The target is thioredoxin: MEIIILGSGCPNCRKLEENAKKAAAELKIKAKFSKITDYAKMAEYGISATPALVIDGEVVLSGTYSSAQAIKEILGDYI

The starting antibody Fv, numbered sequentially along each chain: VH: QVQLQQSGAELVRPGTSVKVSCKASGYGSTSHIMEWIKQRPGQGLEWIGVINSVNDFTNYNEKFRVKATLTADKSSSTAYMQLSSLTSDDSAVYFCARRRGFYWGQGTLVTVSA VL: DIVMTQAAPSVPVTPGESVSISCRSSKSLDSPDGETQLFWFLQRPGQSPQVLIYRVSNRHSGVPDRFSGSGSGTAFTLRISRVEAEDVGVYYCMQRHRSPGTFGSGTRLEIK

The two are predicted to dock like this:
Amino acid sequence: MEIIILGSGCPNCRKLEENAKKAAAELKIKAKFSKITDYAKMAEYGISATPALVIDGEVVLSGTYSSAQAIKEILGDYI
Amino acid sequence: QVQLQQSGAELVRPGTSVKVSCKASGYGSTSHIMEWIKQRPGQGLEWIGVINSVNDFTNYNEKFRVKATLTADKSSSTAYMQLSSLTSDDSAVYFCARRRGFYWGQGTLVTVSA
Amino acid sequence: DIVMTQAAPSVPVTPGESVSISCRSSKSLDSPDGETQLFWFLQRPGQSPQVLIYRVSNRHSGVPDRFSGSGSGTAFTLRISRVEAEDVGVYYCMQRHRSPGTFGSGTRLEIK
């Protein structure tokens, strides 16, 4: 599973990353995390707001963060 | 197992709106990513968009951004797609599909006729 | 948008023979995690599409092992060995590598 955080390292970006890592750990998912901060690369995902969460190439959240529990529920659709 | 039951066929006039429902039932998932797909008679498949019922996040194919509005009611496990300003080009079968388990609804025929 | 091309609109087959259905993408679907988001669906007449193969080569539950998928990059193949009458229908490939997800135009399998 590939999990990408799109964003420039703002507080919401860090919180999203933390919550996504916690959610993946609780589900015992083998995930490859990466972070994209380059605006040109972010644009390839079609987002207009950061932070964004991408799971297996699909944007599932943009413009805010979510709780670890909410992300855990989302991850359940990709396992 | 999850089952997706869609609302019945619709015969509507141009310029009006229609709302198609898709109810999920069965054991398992606490999170639902619901996709919507259009199939015109005898033609291929077009992805309309996705709604994440956990947080009501939506992502649309730009072709459908003005045409379609996706919503969800988590308490009833039901997703909705509203199609606005209907024309004959909107006549199609519309499917909901859940990513988890790759389940598709039975389809809803929408016919736009003057 | 990533364009998915199925060059053959139909493929005639005699029952018991094997057939391959091709799908090409306008961009590489390779992913850094090695899990290419390429899917195969079958739509039988009058029915909803059903998934056969997920992530290139994984058979969905209940799909016979005579269905197999392969490929990488921009070129993918669905192989059906020992074709049966119930295999008739339209086969679609789909990518979920980048939004919007896109489908091939379909390849109809016909018994000749």
């Amino acid at each position: 599973m590939e999990i990408i955080i799109l964003g420039s390292g703002c507080p919401n970006c860090r919180k999203l990353e933390e919550n996504a890592k916690k959610a993946a750990a609780e589900l015992k998912i083998k995930a490859k995390f990466s972070k994209i901060t380059d605006y040109a690369k972010m644009a390839e995902y079609g987002i207009s707001a950061t932070p964004a969460l991408v799971i297996d190439g699909e944007v599932v959240l943009s413009g805010t963060y979510s709780s670890a529990q909410a992300i855990k529920e989302i991850l359940g659709d990709y396992i | 197992q999850v089952q997706l039951q869609q609302s019945g066929a619709e015969l509507v006039r141009p310029g009006t709106s229609v709302k198609v429902s898709c109810k999920a039932s069965g054991y398992g998932s606490t999170s639902h990513i619901m996709e919507w797909i259009k199939q015109r008679p005898g033609q291929g498949l077009e992805w309309i968009g996705v709604i994440n019922s956990v947080n009501d996040f939506t992502n649309y194919n730009e072709k459908f951004r003005v045409k379609a509005t996706l919503t969800a009611d988590k308490s009833s496990s039901t997703a909705y797609m509203q199609l606005s300003s209907l024309t004959s080009d909107d006549s199609a079968v519309y499917f909901c599909a859940r990513r988890r388990g790759f389940y598709w609804g039975q389809g809803t025929l929408v016919t736009v006729s003057a | 948008d990533i364009v998915m091309t199925q060059a053959a609109p139909s493929v005639p087959v005699t029952p018991g023979e094997s057939v391959s259905i091709s799908c090409r993408s306008s961009k590489s679907l390779d992913s850094p995690d090695g899990e290419t988001q390429l899917f195969w669906f079958l739509q039988r007449p009058g029915q909803s599409p059903q998934v056969l193969i997920y992530r290139v080569s994984n058979r969905h539950s209940g799909v016979p092992d005579r269905f197999s998928g392969s490929g990488s990059g921009t070129a993918f193949t669905l192989r059906i060995s020992r074709v049966e009458a119930e295999d008739v229908g339209v086969y679609y490939c789909m990518q979920r590598h980048r939004s919007p997800g896109t489908f091939g135009s379909g390849t109809r399998l016909e018994i000749k």

All structures here were modelled, so every effect on binding is a prediction rather than a measurement.

## Candidate 1: light Ser31

Changing light Ser31 to His, in CDR-L1, was predicted to be neutral. Serine had no consistent target contact, whereas histidine lay against target Glu2 and hydrogen-bonded to it. Meanwhile heavy Ser31 lost its contacts with target Glu73, and heavy His32 settled against that residue. The new bond brought no net benefit, and the starting design remained the baseline.

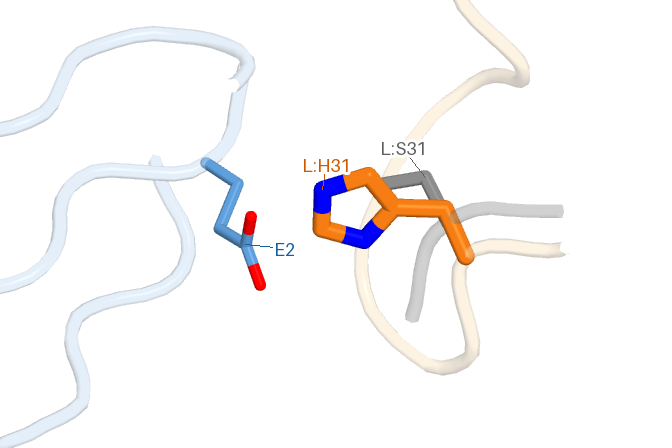
Light Ser31 to His beside target Glu2, with the old side chain in gray, the new one in orange and target residues in blue. Here and below, any dashes link polar atoms that lie close in one sampled model; the discussion ignores those that don't recur across predictions.

## Candidate 2: light Arg55

Light Arg55 to Tyr, in CDR-L2, came out behind in the prediction. Arginine had no persistent partner, and the variant could not be placed reliably, so contacts did not explain the loss. Positive charge may have helped at a distance against this acidic surface. The substitution was dropped.

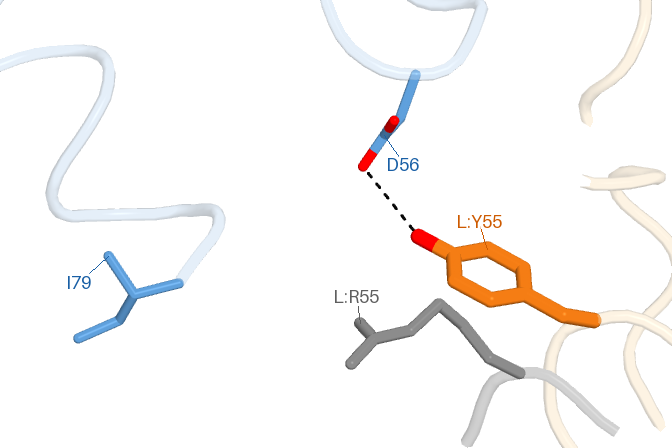
Light Arg55 to Tyr, with target Asp56 and Ile79.

## Candidate 3: heavy Asn52, Arg99 and Arg100

Combining heavy Asn52 to Tyr, Arg99 to Trp and Arg100 to Tyr gave a large predicted loss. In CDR-H2, Asn52 had hydrogen-bonded to the backbone of target Val60 and touched Ile74. In CDR-H3, Arg99 had formed a salt bridge with target Glu58 and rested on Tyr78, while Arg100 lay against Asp77.

The variant had no dependable binding mode and was discarded. Removing positive charges beside carboxylates was a plausible cause, although no single substitution could be blamed.

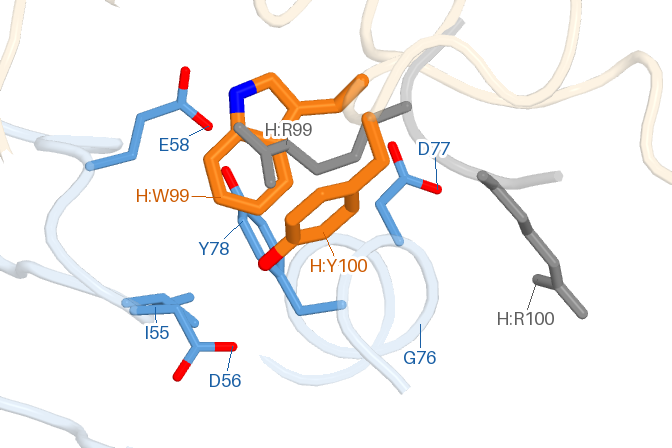
Heavy Arg99 to Trp and Arg100 to Tyr, overlaid on the earlier pose near target Glu58, Asp77 and Tyr78.

## Candidate 4: heavy Glu35, Asn52 and Phe57

With heavy Glu35 to Asp, Asn52 to Asp and Phe57 to Tyr, the modelled interaction became much weaker. Glu35, in CDR-H1, had sat near the like-charged target Glu58. Asn52 had bonded to the Val60 backbone, and Phe57, in CDR-H2, had covered the target strand from Val59 to Ser62.

No trustworthy pose emerged. Aspartate cannot donate a hydrogen bond as asparagine does, and it added charge beside a hydrophobic patch, but the individual effects were unresolved. None of these substitutions was kept.

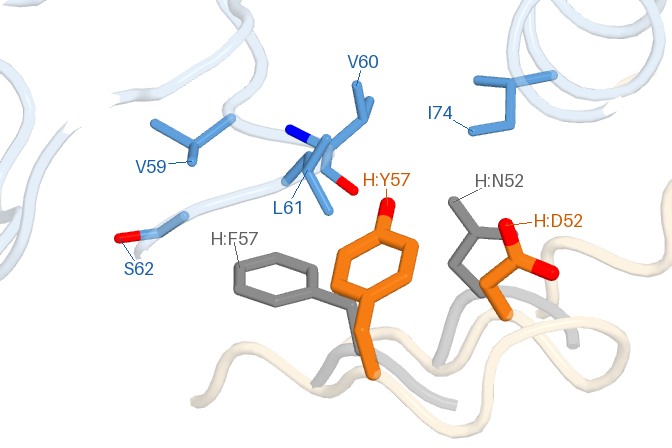
Heavy Asn52 to Asp and Phe57 to Tyr, overlaid on the earlier pose near target Val59 to Ser62 and Ile74.

## Candidate 5: light Asp33

Predicted affinity increased with light Asp33 to Ser. This CDR-L1 aspartate had pressed against target Glu2, putting negative charges side by side. Serine hydrogen-bonded to Glu2 instead and also touched target Lys32, although heavy Ser31 lost its hold on target Glu73. Relief of repulsion was the likely benefit, and this candidate became the baseline.

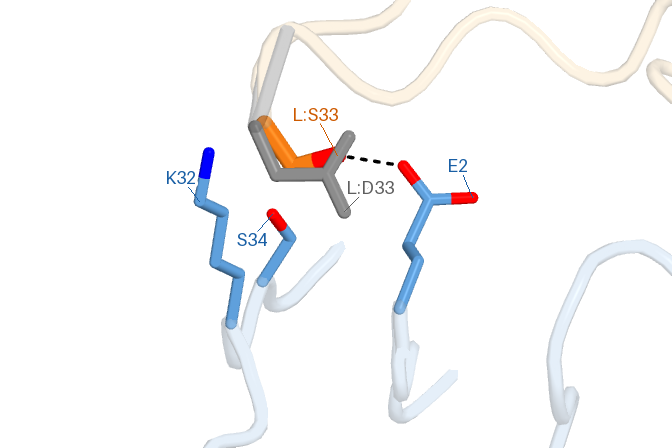
Light Asp33 to Ser near target Glu2, Lys32 and Ser34, with the old binder overlaid on the new pose.

## Candidate 6: heavy Asn52

Heavy Asn52 to Ile was predicted to be beneficial. The hydrogen bond to the target Val60 backbone disappeared, and isoleucine nestled against both Val60 and Ile74. These hydrophobic residues, one on a strand and one on a helix, probably rewarded nonpolar contact more than a polar bond. Ile52 joined light Ser33 in the baseline.

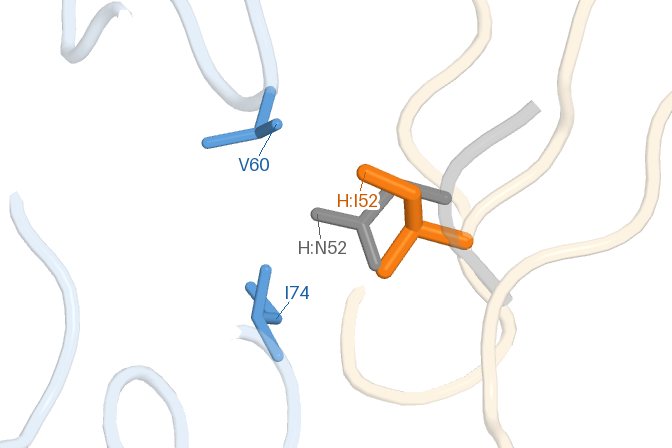
Heavy Asn52 to Ile beside target Val60 and Ile74.

## Candidate 7: light Ser33

Light Ser33 to Asn left predicted affinity essentially unchanged. In the current baseline, serine simply rested against target Glu2, while asparagine reached target Lys32 as well. Both side chains are polar and uncharged, and the extra reach apparently mattered little. Serine stayed.

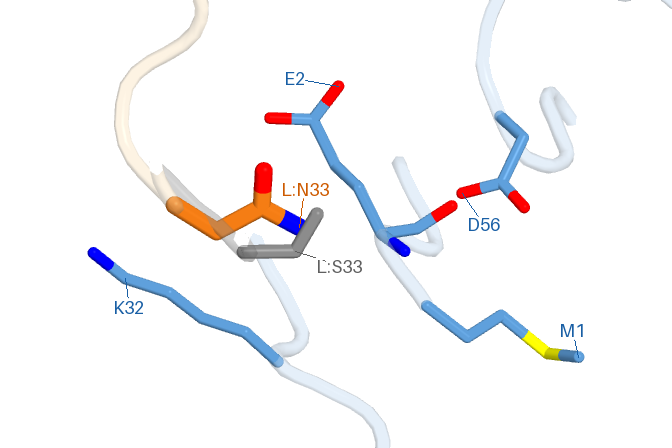
Light Ser33 to Asn, with target Met1, Glu2, Lys32 and Asp56.

## Candidate 8: light Ser33

The prediction for light Ser33 to Gly was level with the baseline, which was retained. Without a side chain, the position only grazed target Glu2 and Lys32. Since serine, asparagine and glycine performed alike, the earlier predicted gain probably came from removing aspartate's charge rather than from any particular contact.

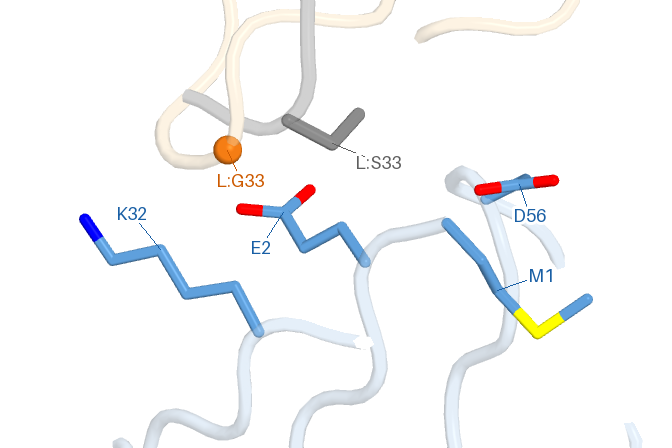
Light Ser33 to Gly, with target Met1, Glu2, Lys32 and Asp56.

## Candidate 9: heavy Ile33, light Glu35 and His97

Together, heavy Ile33 to Phe, light Glu35 to Asp and light His97 to Tyr were predicted to be deleterious. In CDR-H1, phenylalanine preserved the packing on target Asp77 and Tyr78 but lost the backbone hydrogen bond to Asp77. Light Asp35, in CDR-L1, still bonded to the target Met1 backbone and remained near the like-charged Asp56. Light position 97, in CDR-L3, only brushed target Gly57 either way.

Heavy His32 and the framework residue heavy Lys74 also lost contact with target Glu73. The bulkier ring may have disturbed the fit along this helix, though it was not tested alone. The baseline stood.

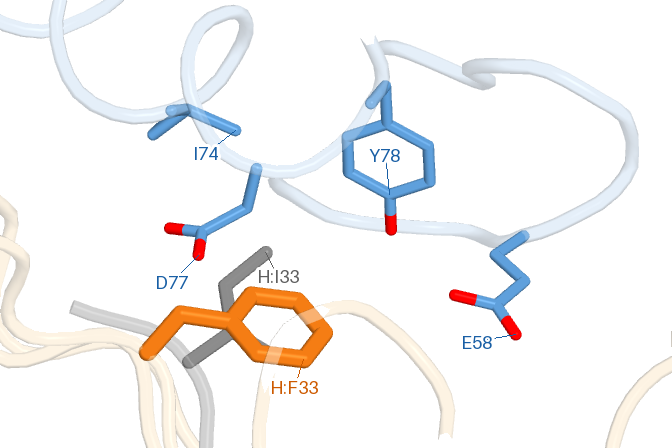
Heavy Ile33 to Phe, with target Glu58, Ile74, Asp77 and Tyr78.

## Candidate 10: light Arg98

Light Arg98 to Ile, in CDR-L3, produced no clear predicted gain or loss. Arginine had lain against target Tyr45 and hydrogen-bonded to it, whereas isoleucine only skimmed target Glu44 and Gly57. The Tyr45 contact therefore appeared dispensable, but Arg98 remained in the baseline.

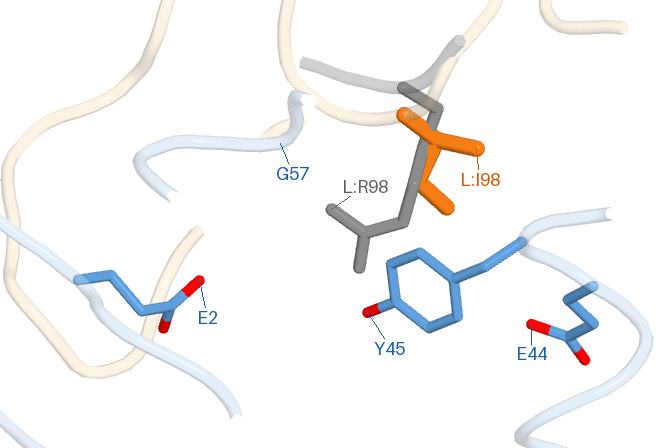
Light Arg98 to Ile, with target Glu2, Glu44, Tyr45 and Gly57.

## Candidate 11: heavy His32

After heavy His32 to Arg, in CDR-H1, the modelled interaction was about as strong as before. Histidine had touched target Glu73 and made a backbone hydrogen bond to Asp77. Arginine replaced these with a salt bridge to Glu73, while heavy Lys74 lost its own bridge to that glutamate. One ion pair seemed merely to replace another, and the substitution was not adopted.

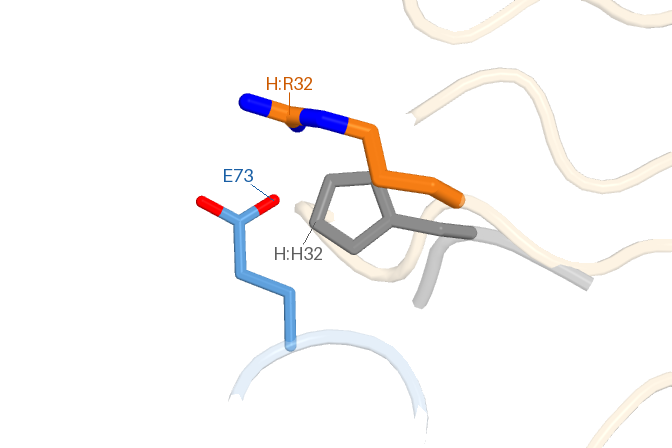
Heavy His32 to Arg beside target Glu73.

## Candidate 12: light Pro32

Light Pro32 to Lys, in CDR-L1, came out even in the prediction. Proline had scarcely met target Glu2, and lysine made only glancing contact with target Glu2, Lys32 and Ser34. Elsewhere, heavy Arg99 gained a salt bridge to target Glu58 as heavy Lys74 lost its bridge to Glu73. The added charge found no firm partner, and proline stayed.

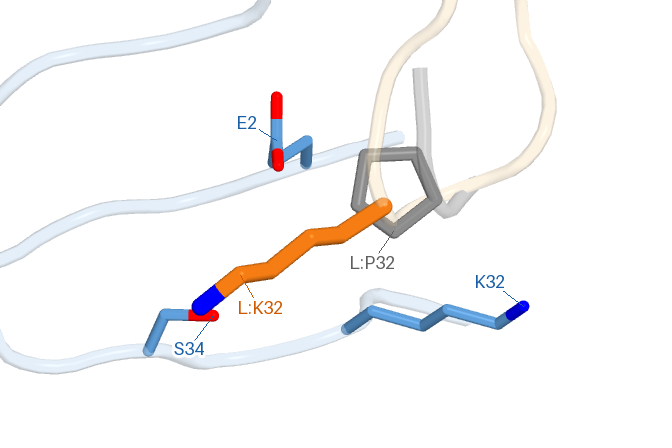
Light Pro32 to Lys, with target Glu2, Lys32 and Ser34.

## Candidate 13: heavy Ile33, Ile52 and light Ser99

Heavy Ile33 to Thr, heavy Ile52 to Asn and light Ser99 to Gln together came out ahead in the prediction. Threonine gave up contact with target Tyr78 but kept the backbone bond to Asp77 and added a side-chain hydrogen bond to it. In CDR-L3, where serine had hardly reached target Gly57, the longer glutamine lay against Glu58 and bonded to the Val59 backbone. Heavy Arg99 gained a salt bridge to target Glu58 and contact with Tyr78, while heavy Arg100 moved from Tyr78 to Asp77.

The restored Asn52 lost isoleucine's packing and only grazed target Ile74. Because isoleucine had been favored there on its own, the other substitutions may have outweighed a cost, but their shares could not be separated. All three entered the baseline.

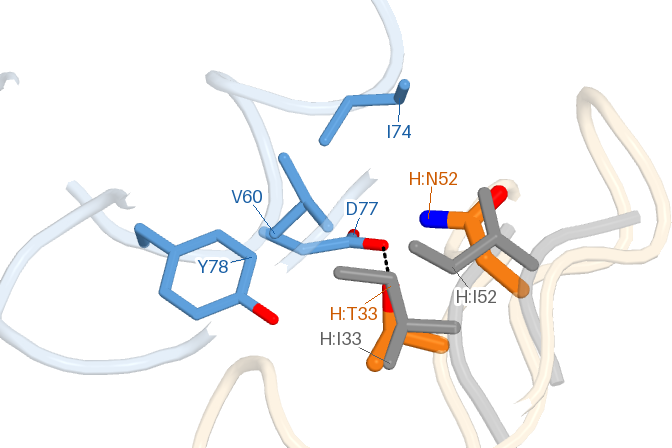
Heavy Ile33 to Thr and Ile52 to Asn, with target Val60, Ile74, Asp77 and Tyr78.

## Candidate 14: light Ser31

Predicted affinity decreased with light Ser31 to Leu. Leucine pressed on target Glu2, which serine had only brushed. Light Ser33 gained a backbone bond to Glu2 but lost contact with target Met1, and light Arg98 lost its bond to Tyr45. Unlike the histidine tolerated earlier, leucine could offer the carboxylate no hydrogen bond, which may explain the difference. It was not kept.

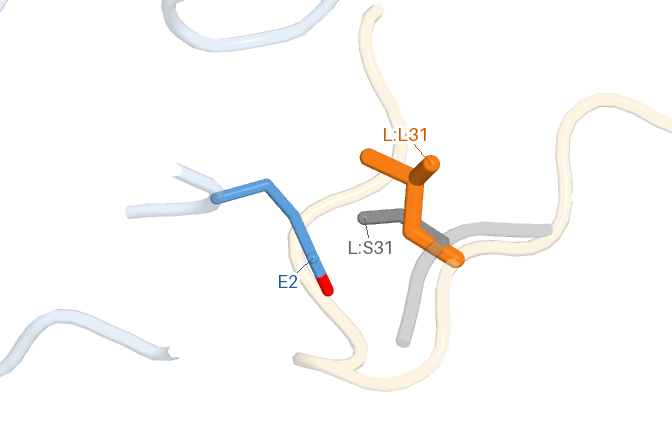
Light Ser31 to Leu beside target Glu2.

## Candidate 15: heavy Thr58, light Pro32 and Gly101

The combination of heavy Thr58 to Val, light Pro32 to Ser and light Gly101 to Leu fell far behind in the prediction. Proline, which in this baseline rested on target Glu2 and made a backbone bond to target Lys32, gave way to a serine bonded to Glu2. Light Gln37 also lost contact with target Asp56.

Heavy position 58, in CDR-H2, and light position 101, in CDR-L3, had no stable target contact before or after. The contacts hardly accounted for so large a loss, though replacing proline or glycine can alter loop shape. The baseline was unchanged.

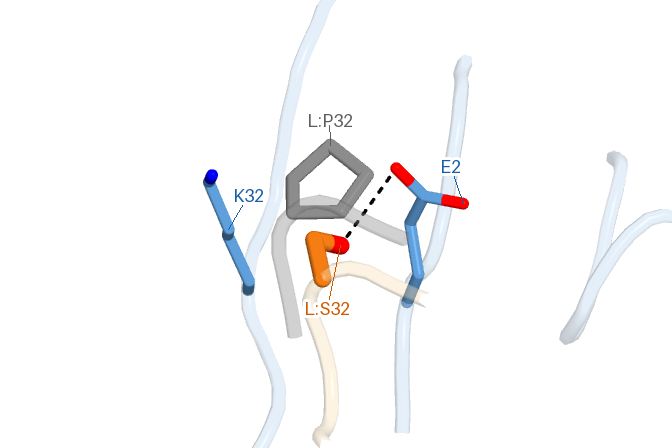
Light Pro32 to Ser, with target Glu2 and Lys32.

## Candidate 16: heavy Phe57

Heavy Phe57 to Asn caused a large predicted loss. The aromatic ring had covered target Val59, Val60 and Leu61, whereas asparagine offered a hydrogen bond to the Val60 backbone. New contacts elsewhere, including a salt bridge from heavy Arg100 to target Glu58, did not compensate. This nonpolar stretch apparently needed broad hydrophobic cover, and phenylalanine was retained.

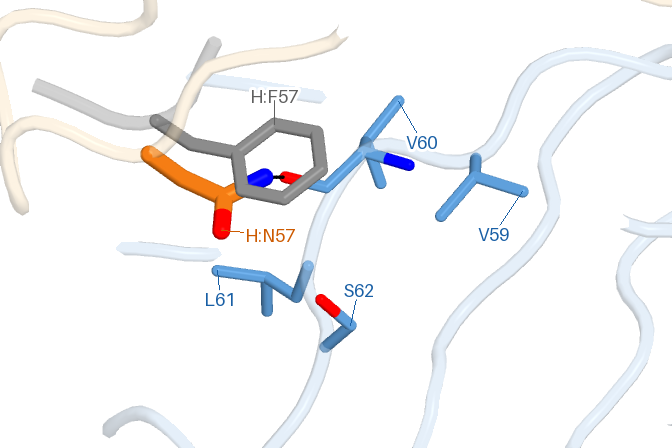
Heavy Phe57 to Asn, with target Val59, Val60, Leu61 and Ser62.

## The resulting design

Candidate 13 was the best overall, with a confidently modelled interface and a large predicted gain over the start. It carried heavy Ile33 to Thr, light Asp33 to Ser and light Ser99 to Gln, with heavy position 52 back at its original asparagine.

Its sequence: VH: QVQLQQSGAELVRPGTSVKVSCKASGYGSTSHTMEWIKQRPGQGLEWIGVINSVNDFTNYNEKFRVKATLTADKSSSTAYMQLSSLTSDDSAVYFCARRRGFYWGQGTLVTVSA VL: DIVMTQAAPSVPVTPGESVSISCRSSKSLDSPSGETQLFWFLQRPGQSPQVLIYRVSNRHSGVPDRFSGSGSGTAFTLRISRVEAEDVGVYYCMQRHRQPGTFGSGTRLEIK

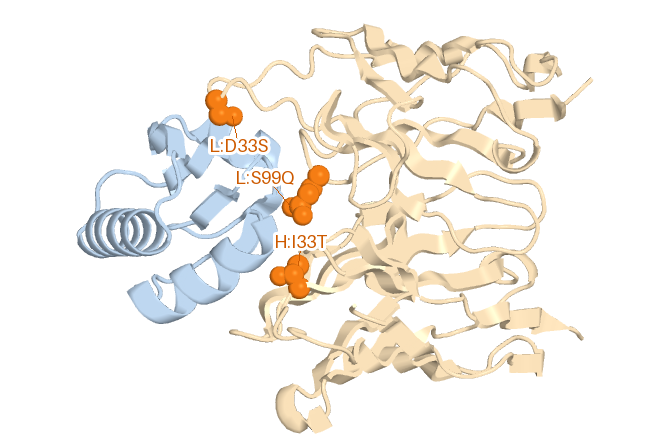
The whole final complex, with the target in pale blue, the binder in pale orange and side chains that differ from the start as orange spheres.

The predictions favored hydrophobic cover for the target's Val59 to Leu61 strand and neighboring Ile74. Heavy Phe57 had the clearest support, with heavy Val54 lying against target Ala70 and Ile74. Isoleucine at heavy 52 also helped, although it was never tested alongside heavy Thr33 and light Gln99.

Around that patch, the predictions favored hydrogen-bond donors and positive charges facing the target's acids. Heavy Ser31, Thr33 and Arg100 met target Asp77, while heavy Arg99 and light Arg96 formed salt bridges with Glu58, beside light Gln99. The individual contributions of these residues were not isolated. Near target Glu2, light position 33 was best left small and uncharged.

The predictions argued against an acid at light 33, leucine at light 31, a small polar residue at heavy 57 and tyrosine in place of light Arg55. More tentatively, they disfavored trading the CDR-H3 arginines for aromatics. An added hydrogen bond or salt bridge brought little predicted benefit when it displaced another, and it did not make up for uncovering the hydrophobic strand.